The surface this nanobody covers is a patch of helices and neighbouring loops on a nucleotidyltransferase domain-containing protein from Atribacteria. Every structure and binding outcome here comes from computation, not from measurement.

Target sequence: MTKTAKDLTQEELKKFKESYRQRIIQQDLNLKKRFDEAWRVAQEAAQVLYKNYQATKVQVFGSLLDRSRFHLWSDIDLAVWGIPDDIYLRAYGAMIDFHPHFKIDLINPYDCSPLLREIIQKEGVEIK

Starting nanobody: QVQLQESGGGLVQAGESLRLSCAASGGTYDIYIMGWFRQAPGKEREFVASINLPANLTYAMDFVKGRFTISRDNSKNTLYLQMNSLKPEDTAVYYCAAGRTLIRTRSEEAYDYWGQGTQVTVSS

Computed backbone of the complex, before any changes:
């Protein structure tokens, strides 16, 4: 006969609560690992933008700036300056295909919403 | 609860070097920025240098650039500030700080945890 929640002893309830707590801790550790990897990918992408596409400045913005805002589906948000107009679409395409597990959203600060431009200006973290 | 303890301060002559250490303990797994601030007598505390832990990216203010180097030993959870070519104007209490955000990290408000400070005195 399968036990229901009403049939659980206080000891069984304690073990269930502890198992649930351990799953939450493990999920948080996995998210931290993905967050750290996202930063490594962002740095690698920035190097390609600097070296191969003439970028003069690259900033990370958005959820990568604060672990509490980052989740498993978060994009890597990069703002870029200095890429000539005639090669910008090639840089954009290179970022779309850059990594199998992270979507890179490349933003031109001169061609984005005023709200997004303000966020980039106030919060963006330059990477080299 | 994260706890920070600075060490390595002291009295030195101008031109000499010191290395400050900051040992971090407690729940450090969600600390994303660590930094050094300093407070000279009669002045407000000012930002000196920081390290973005996920990317291992360092930043230092222009008034110490080329003289001070921030670094981290991941295996010991220890932050360092190597201070070379010290000047009398570097005399201050130096504070280690740690925070959970990478936003506006030159500001004290980005840092949730602070050490007690270590005195650095540079004589002419």
């Amino acid at each position: 006969m399968t036990k229901t929640a009403k049939d659980l002893t206080q000891e069984e309830l304690k073990k269930f609560k502890e198992s649930y707590r351990q799953r939450i801790i493990q999920q948080d550790l996995n998210l931290k690992k993905r967050f750290d990897e996202a930063w490594r990918v962002a740095q690698e992408a920035a190097q390609v933008l600097y070296k191969n596409y003439q970028a003069t400045k690259v900033q990370v913005f958005g959820s990568l700036l604060d672990r509490s805002r980052f989740h498993l589906w978060s994009d890597i948000d990069l703002a870029v300056w200095g890429i000539p107009d005639d090669i910008y679409l090639r840089a954009y395409g290179a970022m779309i295909d850059f990594h199998p597990h992270f979507k890179i959203d490349l933003i031109n600060p001169y061609d984005c919403s005023p709200l997004l431009r303000e966020i980039i200006q106030k919060e963006g973290v330059e990477i080299k | 609860q994260v706890q920070l303890q600075e060490s390595g301060g002291g009295l030195v002559q101008a031109g000499e070097s010191l290395r400050l250490s900051c040992a971090a303990s407690g729940g450090t797994y969600d600390i994303y920025i660590m930094g050094w601030f300093r407070q000279a007598p009669g002045k407000e505390r000012e930002f000196v240098a920081s390290i973005n832990l996920p990317a291992n990216l360092t930043y230092a203010m222009d008034f110490v650039k080329g003289r001070f180097t921030i670094s981290r030993d991941n295996s010991k959870n220890t932050l360092y500030l190597q201070m070379n070519s010290l000047k009398p104007e570097d005399t201050a209490v130096y504070y280690c700080a740690a925070g959970r955000t990478l936003i506006r990290t030159r500001s004290e408000e980005a840092y949730d945890y602070w050490g007690q400070g270590t005195q650095v005195t540079v004589s002419s």

Numbering runs sequentially along each chain, without an antibody scheme. All mutations are in the binder, and each mutant is built on and compared with the running best.

## Mutant 1

What does L57→Q do to predicted affinity?

Result: Raises it. This CDR2 side chain lies against target I127 before and after, so the contacts leave the gain unexplained. Glutamine may suit a spot beside the exposed backbone of the target's terminal loop. Q57 is kept.

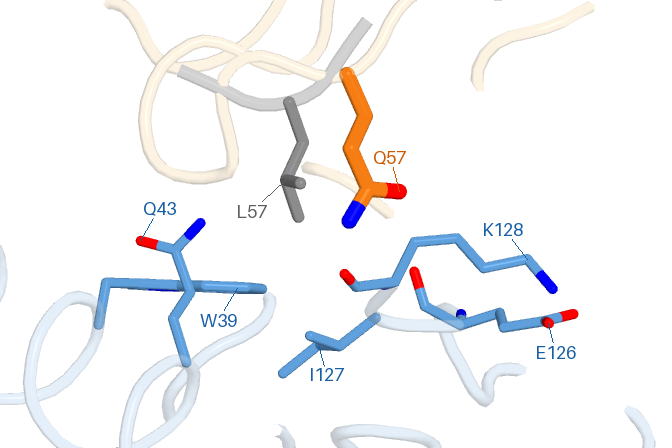
L57→Q near target E126, I127 and K128, with the old side chain gray, the new one orange and the target's residues blue. Here and below, any dashes link polar atoms that lie close in one sampled model; only those that persist from model to model count as bonds in the text.

## Mutant 2

Is predicted binding preserved, improved or reduced following L102→M/I103→R?

Result: Improved. In CDR3, M102 retains leucine's packing on target W39 and L65 and its backbone hydrogen bond with L65, and also reaches F35. R103 adds salt bridges to target D66 and E123, though it approaches the like-charged R69. Binder Y32 gains hydrogen bonds to target K32 and D36. Fuller packing and charge pairing may both help, and both mutations stay.

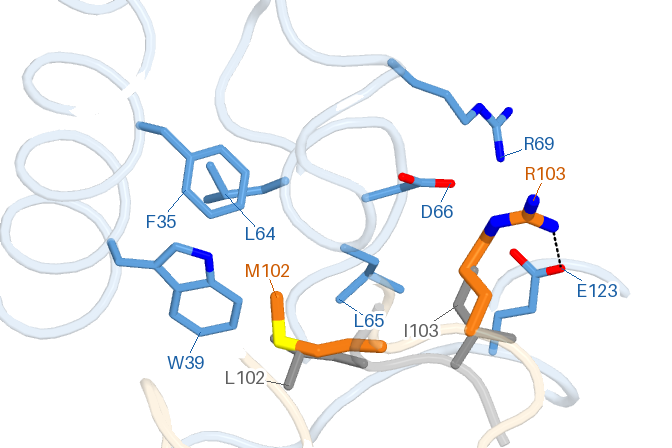
L102→M/I103→R with target F35, W39, L65, D66, R69 and E123.

## Mutant 3

Does T101→N/A110→S make the nanobody a weaker binder in the prediction?

Result: No, a stronger one. T101 only grazes target L65 and D66, whereas N101 rests against D66, and binder R100 now meets target R67. Position 110 makes no steady contact either way, so 101 is the likelier contributor, though it is not isolated. Both carry forward.

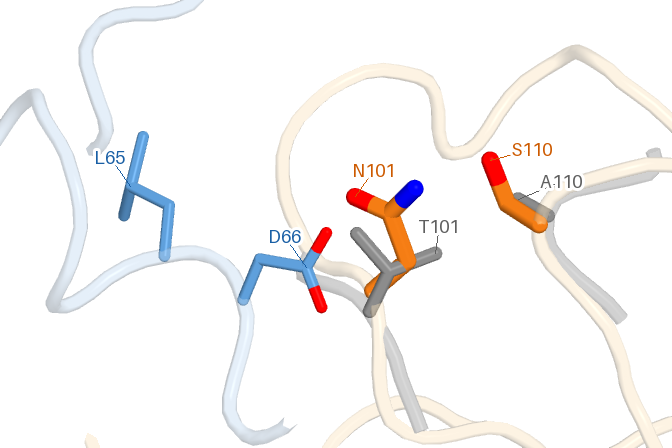
T101→N/A110→S with target L65 and D66.

## Mutant 4

Is D30→S/P54→S predicted to bind worse than the running best?

Result: Yes, far worse, and no reliable pose emerges. The mutations remove the charge that pairs D30 in CDR1 with target R67, and the proline ring in CDR2 that lies on target W39. Either loss could be responsible.

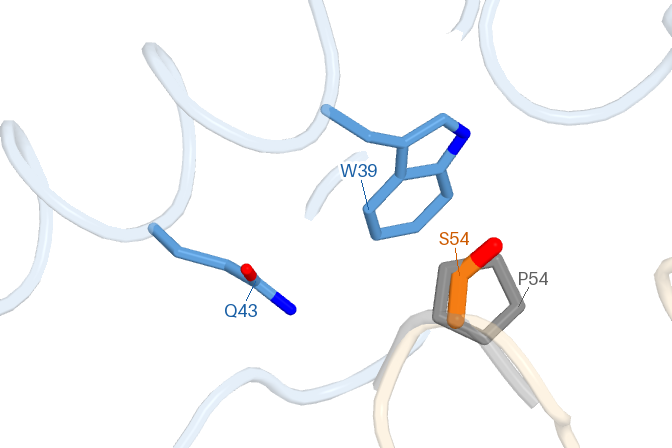
P54→S laid onto the earlier design's pose, with target W39 and Q43.

## Mutant 5

How does M102→I affect predicted affinity?

Result: It falls sharply. Isoleucine keeps target W39 and the backbone bond with L65, but trades packing on F35 and L65 for V125. Binder R100 leaves target R67, and R103 loses its salt bridge to D66. The branched side chain seems to fit poorly with the surrounding binder residues as they stand. M102 stays.

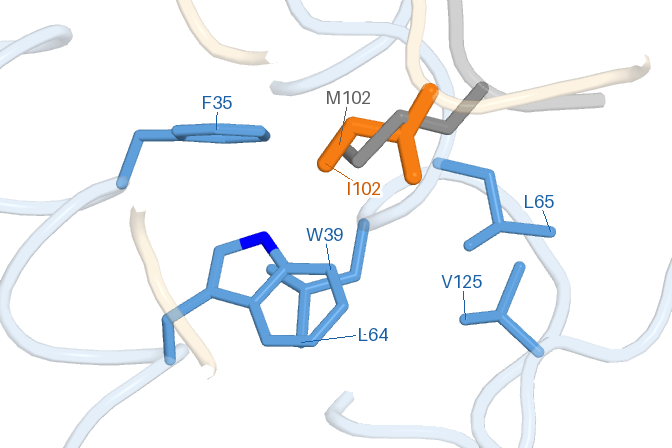
M102→I with target F35, W39, L65 and V125.

## Mutant 6

Does N101→Y/R103→Y preserve, improve or reduce modelled binding?

Result: Reduces it greatly, leaving the binder without a credible placement. N101 and R103 both meet target D66, and R103 also pairs with E123. Tyrosines cannot supply that positive charge, and their rings may crowd CDR3.

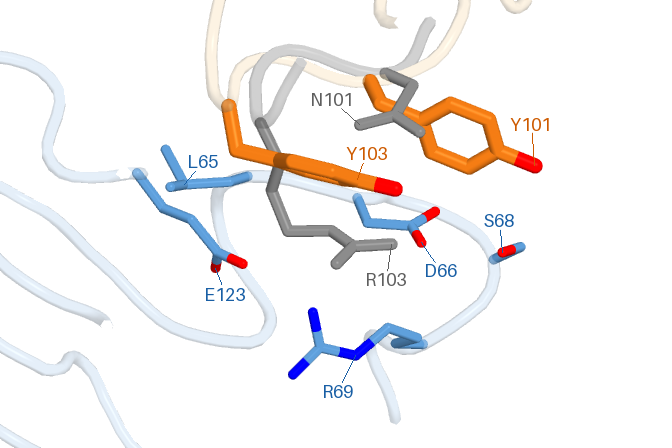
N101→Y/R103→Y with target L65, D66, R69 and E123.

## Mutant 7

Is Y29→R/Y32→F expected to weaken binding?

Result: Yes, severely, and the pose becomes uncertain. In CDR1, Y29 lies against target K32, where arginine would bring like charges together. Phenylalanine keeps the ring that Y32 sets against target F35 and R67, but lacks the hydroxyl for hydrogen bonds to K32 and D36. Both are plausible costs.

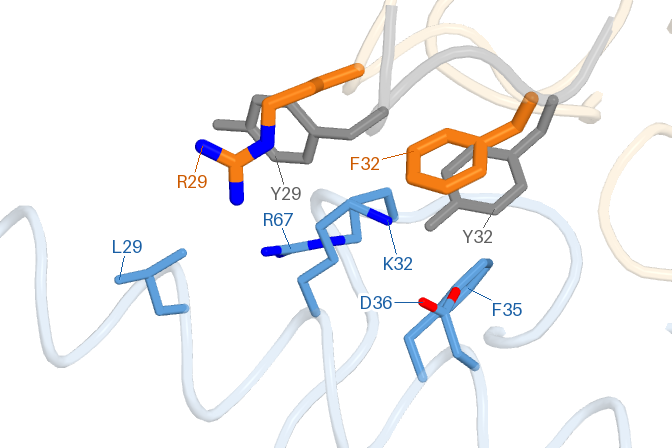
Y29→R/Y32→F with target K32, F35, D36 and R67.

## Mutant 8

Is the N101→V mutant worse than the running best in predicted binding?

Result: Yes, much worse. Valine replaces the polar amide beside target D66 with a branched hydrocarbon. With no dependable pose, the cause is unclear, and the result speaks only for valine in this version of CDR3.

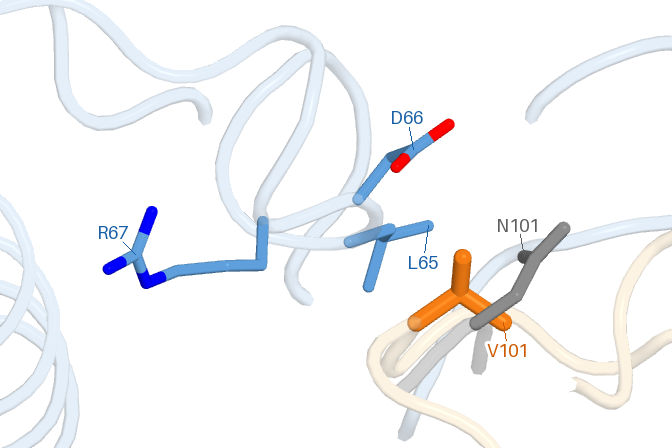
N101→V with target L65, D66 and R67.

## Mutant 9

What happens to predicted affinity with N52→I/P54→R?

Result: It drops steeply. Position 52 in CDR2 touches target V125 either way. R54 keeps the contacts with target W39 and Q43 and adds a salt bridge to D36, but sits near the positive K32. Repulsion or the loss of proline's rigidity may outweigh the new bridge, and I52 may share the blame.

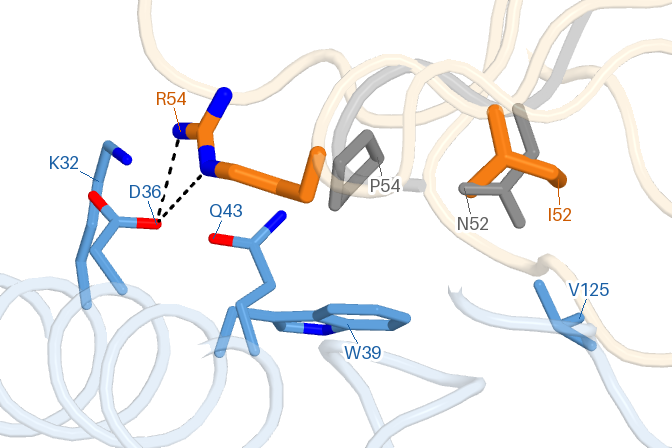
N52→I/P54→R with target K32, D36, W39, Q43 and V125.

## Mutant 10

Is computed binding preserved, improved or reduced after Y29→F/Y32→E?

Result: Greatly reduced, with no trustworthy pose. F29 keeps a ring that could lie on target K32, but E32 gives up the one against target F35 and R67. Although glutamate might pair with target K32 or R67, it would also approach the acidic D36.

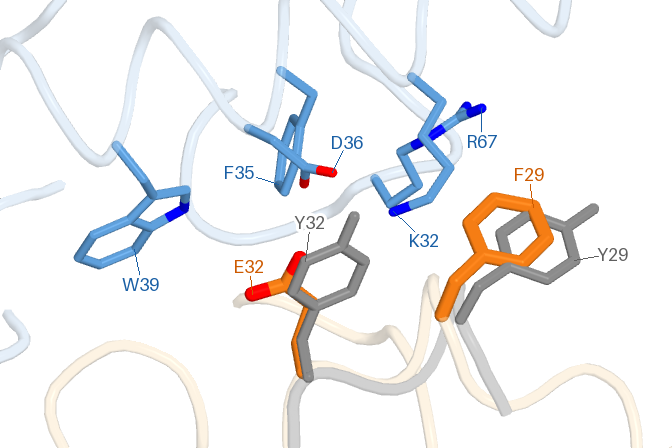
Y29→F/Y32→E laid onto the earlier design's pose, with target K32, F35, D36 and R67.

## Mutant 11

Does D30→P/Y32→L/N52→K/R104→Y make a weaker predicted binder?

Result: Yes, far weaker, and the binder cannot be placed reliably. CDR1 loses the salt bridge from D30 to target R67 along with the ring and hydroxyl of Y32. K52 brings charge to a position beside the nonpolar target V125, while R104 only brushes target E123 to begin with. No single cause can be picked out.

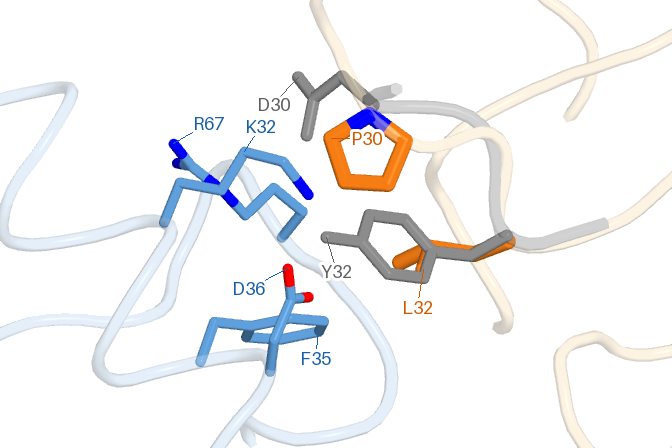
D30→P and Y32→L laid onto the earlier design's pose, with target K32, F35, D36 and R67.

## Mutant 12

Is Q57→L/R100→K predicted to be worse than the running best?

Result: Yes, by a wide margin. Q57 here hydrogen-bonds to the backbone of target E126, which leucine cannot do, and L57 rests on I127 instead. K100 largely loses arginine's contact with target R67. Both may matter, but the first mutant independently supports glutamine over leucine.

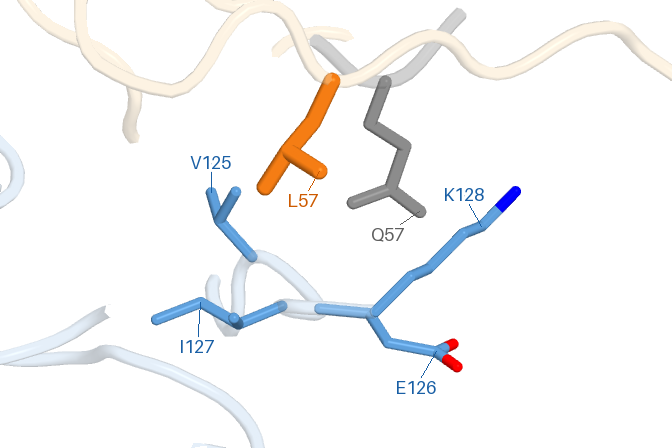
Q57→L with target E126, I127 and K128.

## Mutant 13

What does A55→V/N101→V/M102→I/T105→L do to expected affinity?

Result: Raises it. V55 in CDR2 settles against target W39 and Q43, which alanine only skims. L105 in CDR3 reaches target V125, where threonine has no steady contact. V101 stays on target D66, and I102 now spans F35, W39, L65 and V125 while keeping its backbone bond. Binder Y29 gains contacts with target D28 and L29, and Y32 trades its hydrogen bond to D36 for one to R67.

V101 and I102 each hurt badly alone, so their value depends on context. They may accommodate each other, or V55 and L105 may compensate. All four are kept.

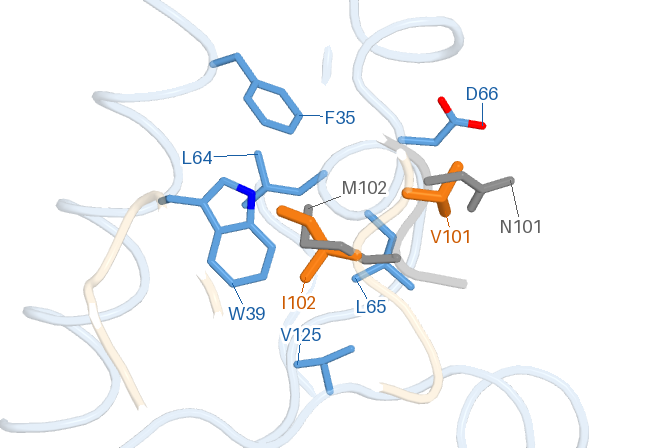
N101→V and M102→I with target F35, W39, L65, D66 and V125.

## Mutant 14

Does I31→V/R106→K preserve, improve or reduce predicted binding?

Result: Roughly preserves it. Neither position, in CDR1 and CDR3 respectively, touches the target steadily before or after, which probably explains why these conservative swaps are tolerated. They are not carried forward.

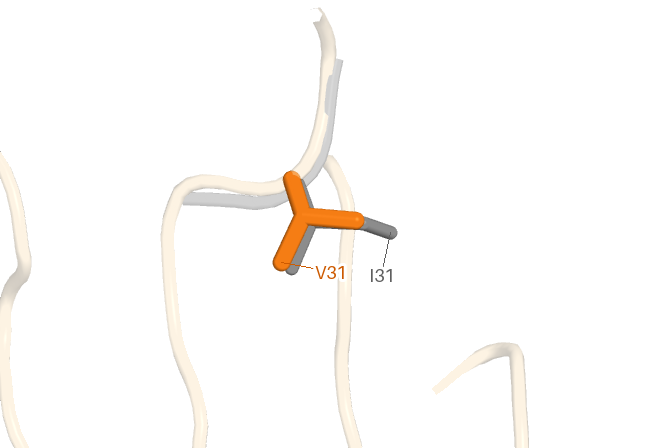
I31→V, with no target residue close enough to be drawn.

## Mutant 15

Does N52→F/Q57→N weaken modelled binding?

Result: Yes, greatly. Q57 hydrogen-bonds to the backbone of target E126 and K128, and N57 loses these bonds, probably because it is too short. Binder Y59 also lets go of E126. F52 finds no steady contact, and its bulk may disturb CDR2. A restored salt bridge from R103 to target D66 does not rescue the mutant.

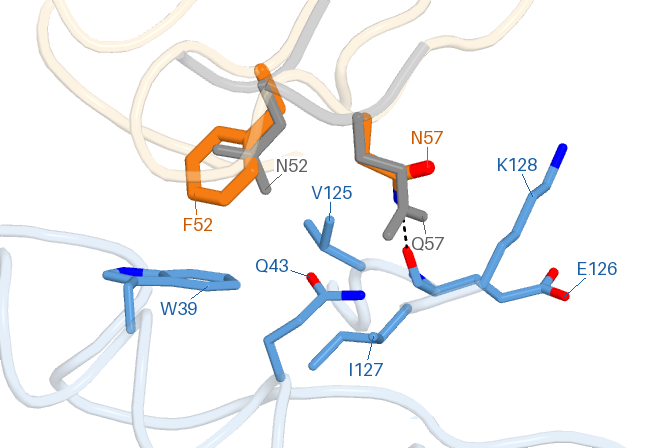
N52→F/Q57→N with target W39, V125, E126, I127 and K128.

## What this target wants

The best design overall is mutant 13, carrying A55→V/L57→Q/T101→V/L102→I/I103→R/T105→L/A110→S. It is predicted to bind far better than the start, with moderate confidence in its interface.

Final sequence: QVQLQESGGGLVQAGESLRLSCAASGGTYDIYIMGWFRQAPGKEREFVASINLPVNQTYAMDFVKGRFTISRDNSKNTLYLQMNSLKPEDTAVYYCAAGRVIRRLRSEESYDYWGQGTQVTVSS

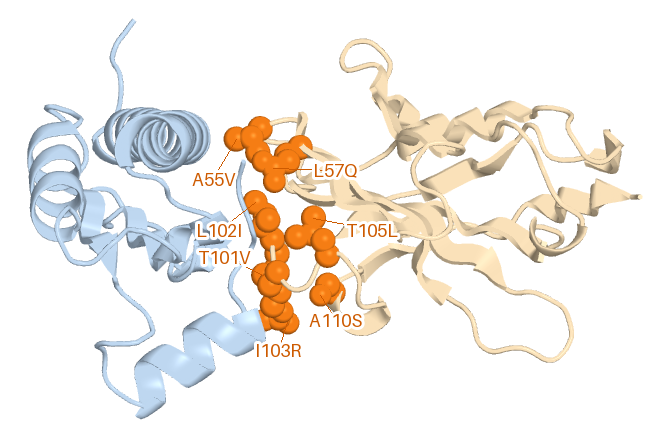
The final complex, with the target pale blue, the binder pale orange and side chains that differ from the start as orange spheres.

The predictions favor nonpolar side chains over target F35, W39, L65 and V125, supplied by binder P54, V55, I102 and L105, with a backbone hydrogen bond from 102 to L65. Valine at 101 and isoleucine at 102 are favored only as part of that package. R103 arrives in an improved mutant, but its salt bridges are not among the final contacts.

Around this core, the predictions favor polar partners: Q57 and Y59 for the backbone of the target's terminal loop, D30 for target R67, and tyrosines at 29 and 32 for packing and hydrogen bonds around target K32.

They disfavor leucine at 57, and every combination tried that replaces Y29, D30, Y32, N52 or P54, shortens Q57, or puts tyrosines at 101 and 103. Those combinations do not reveal each mutation's individual cost.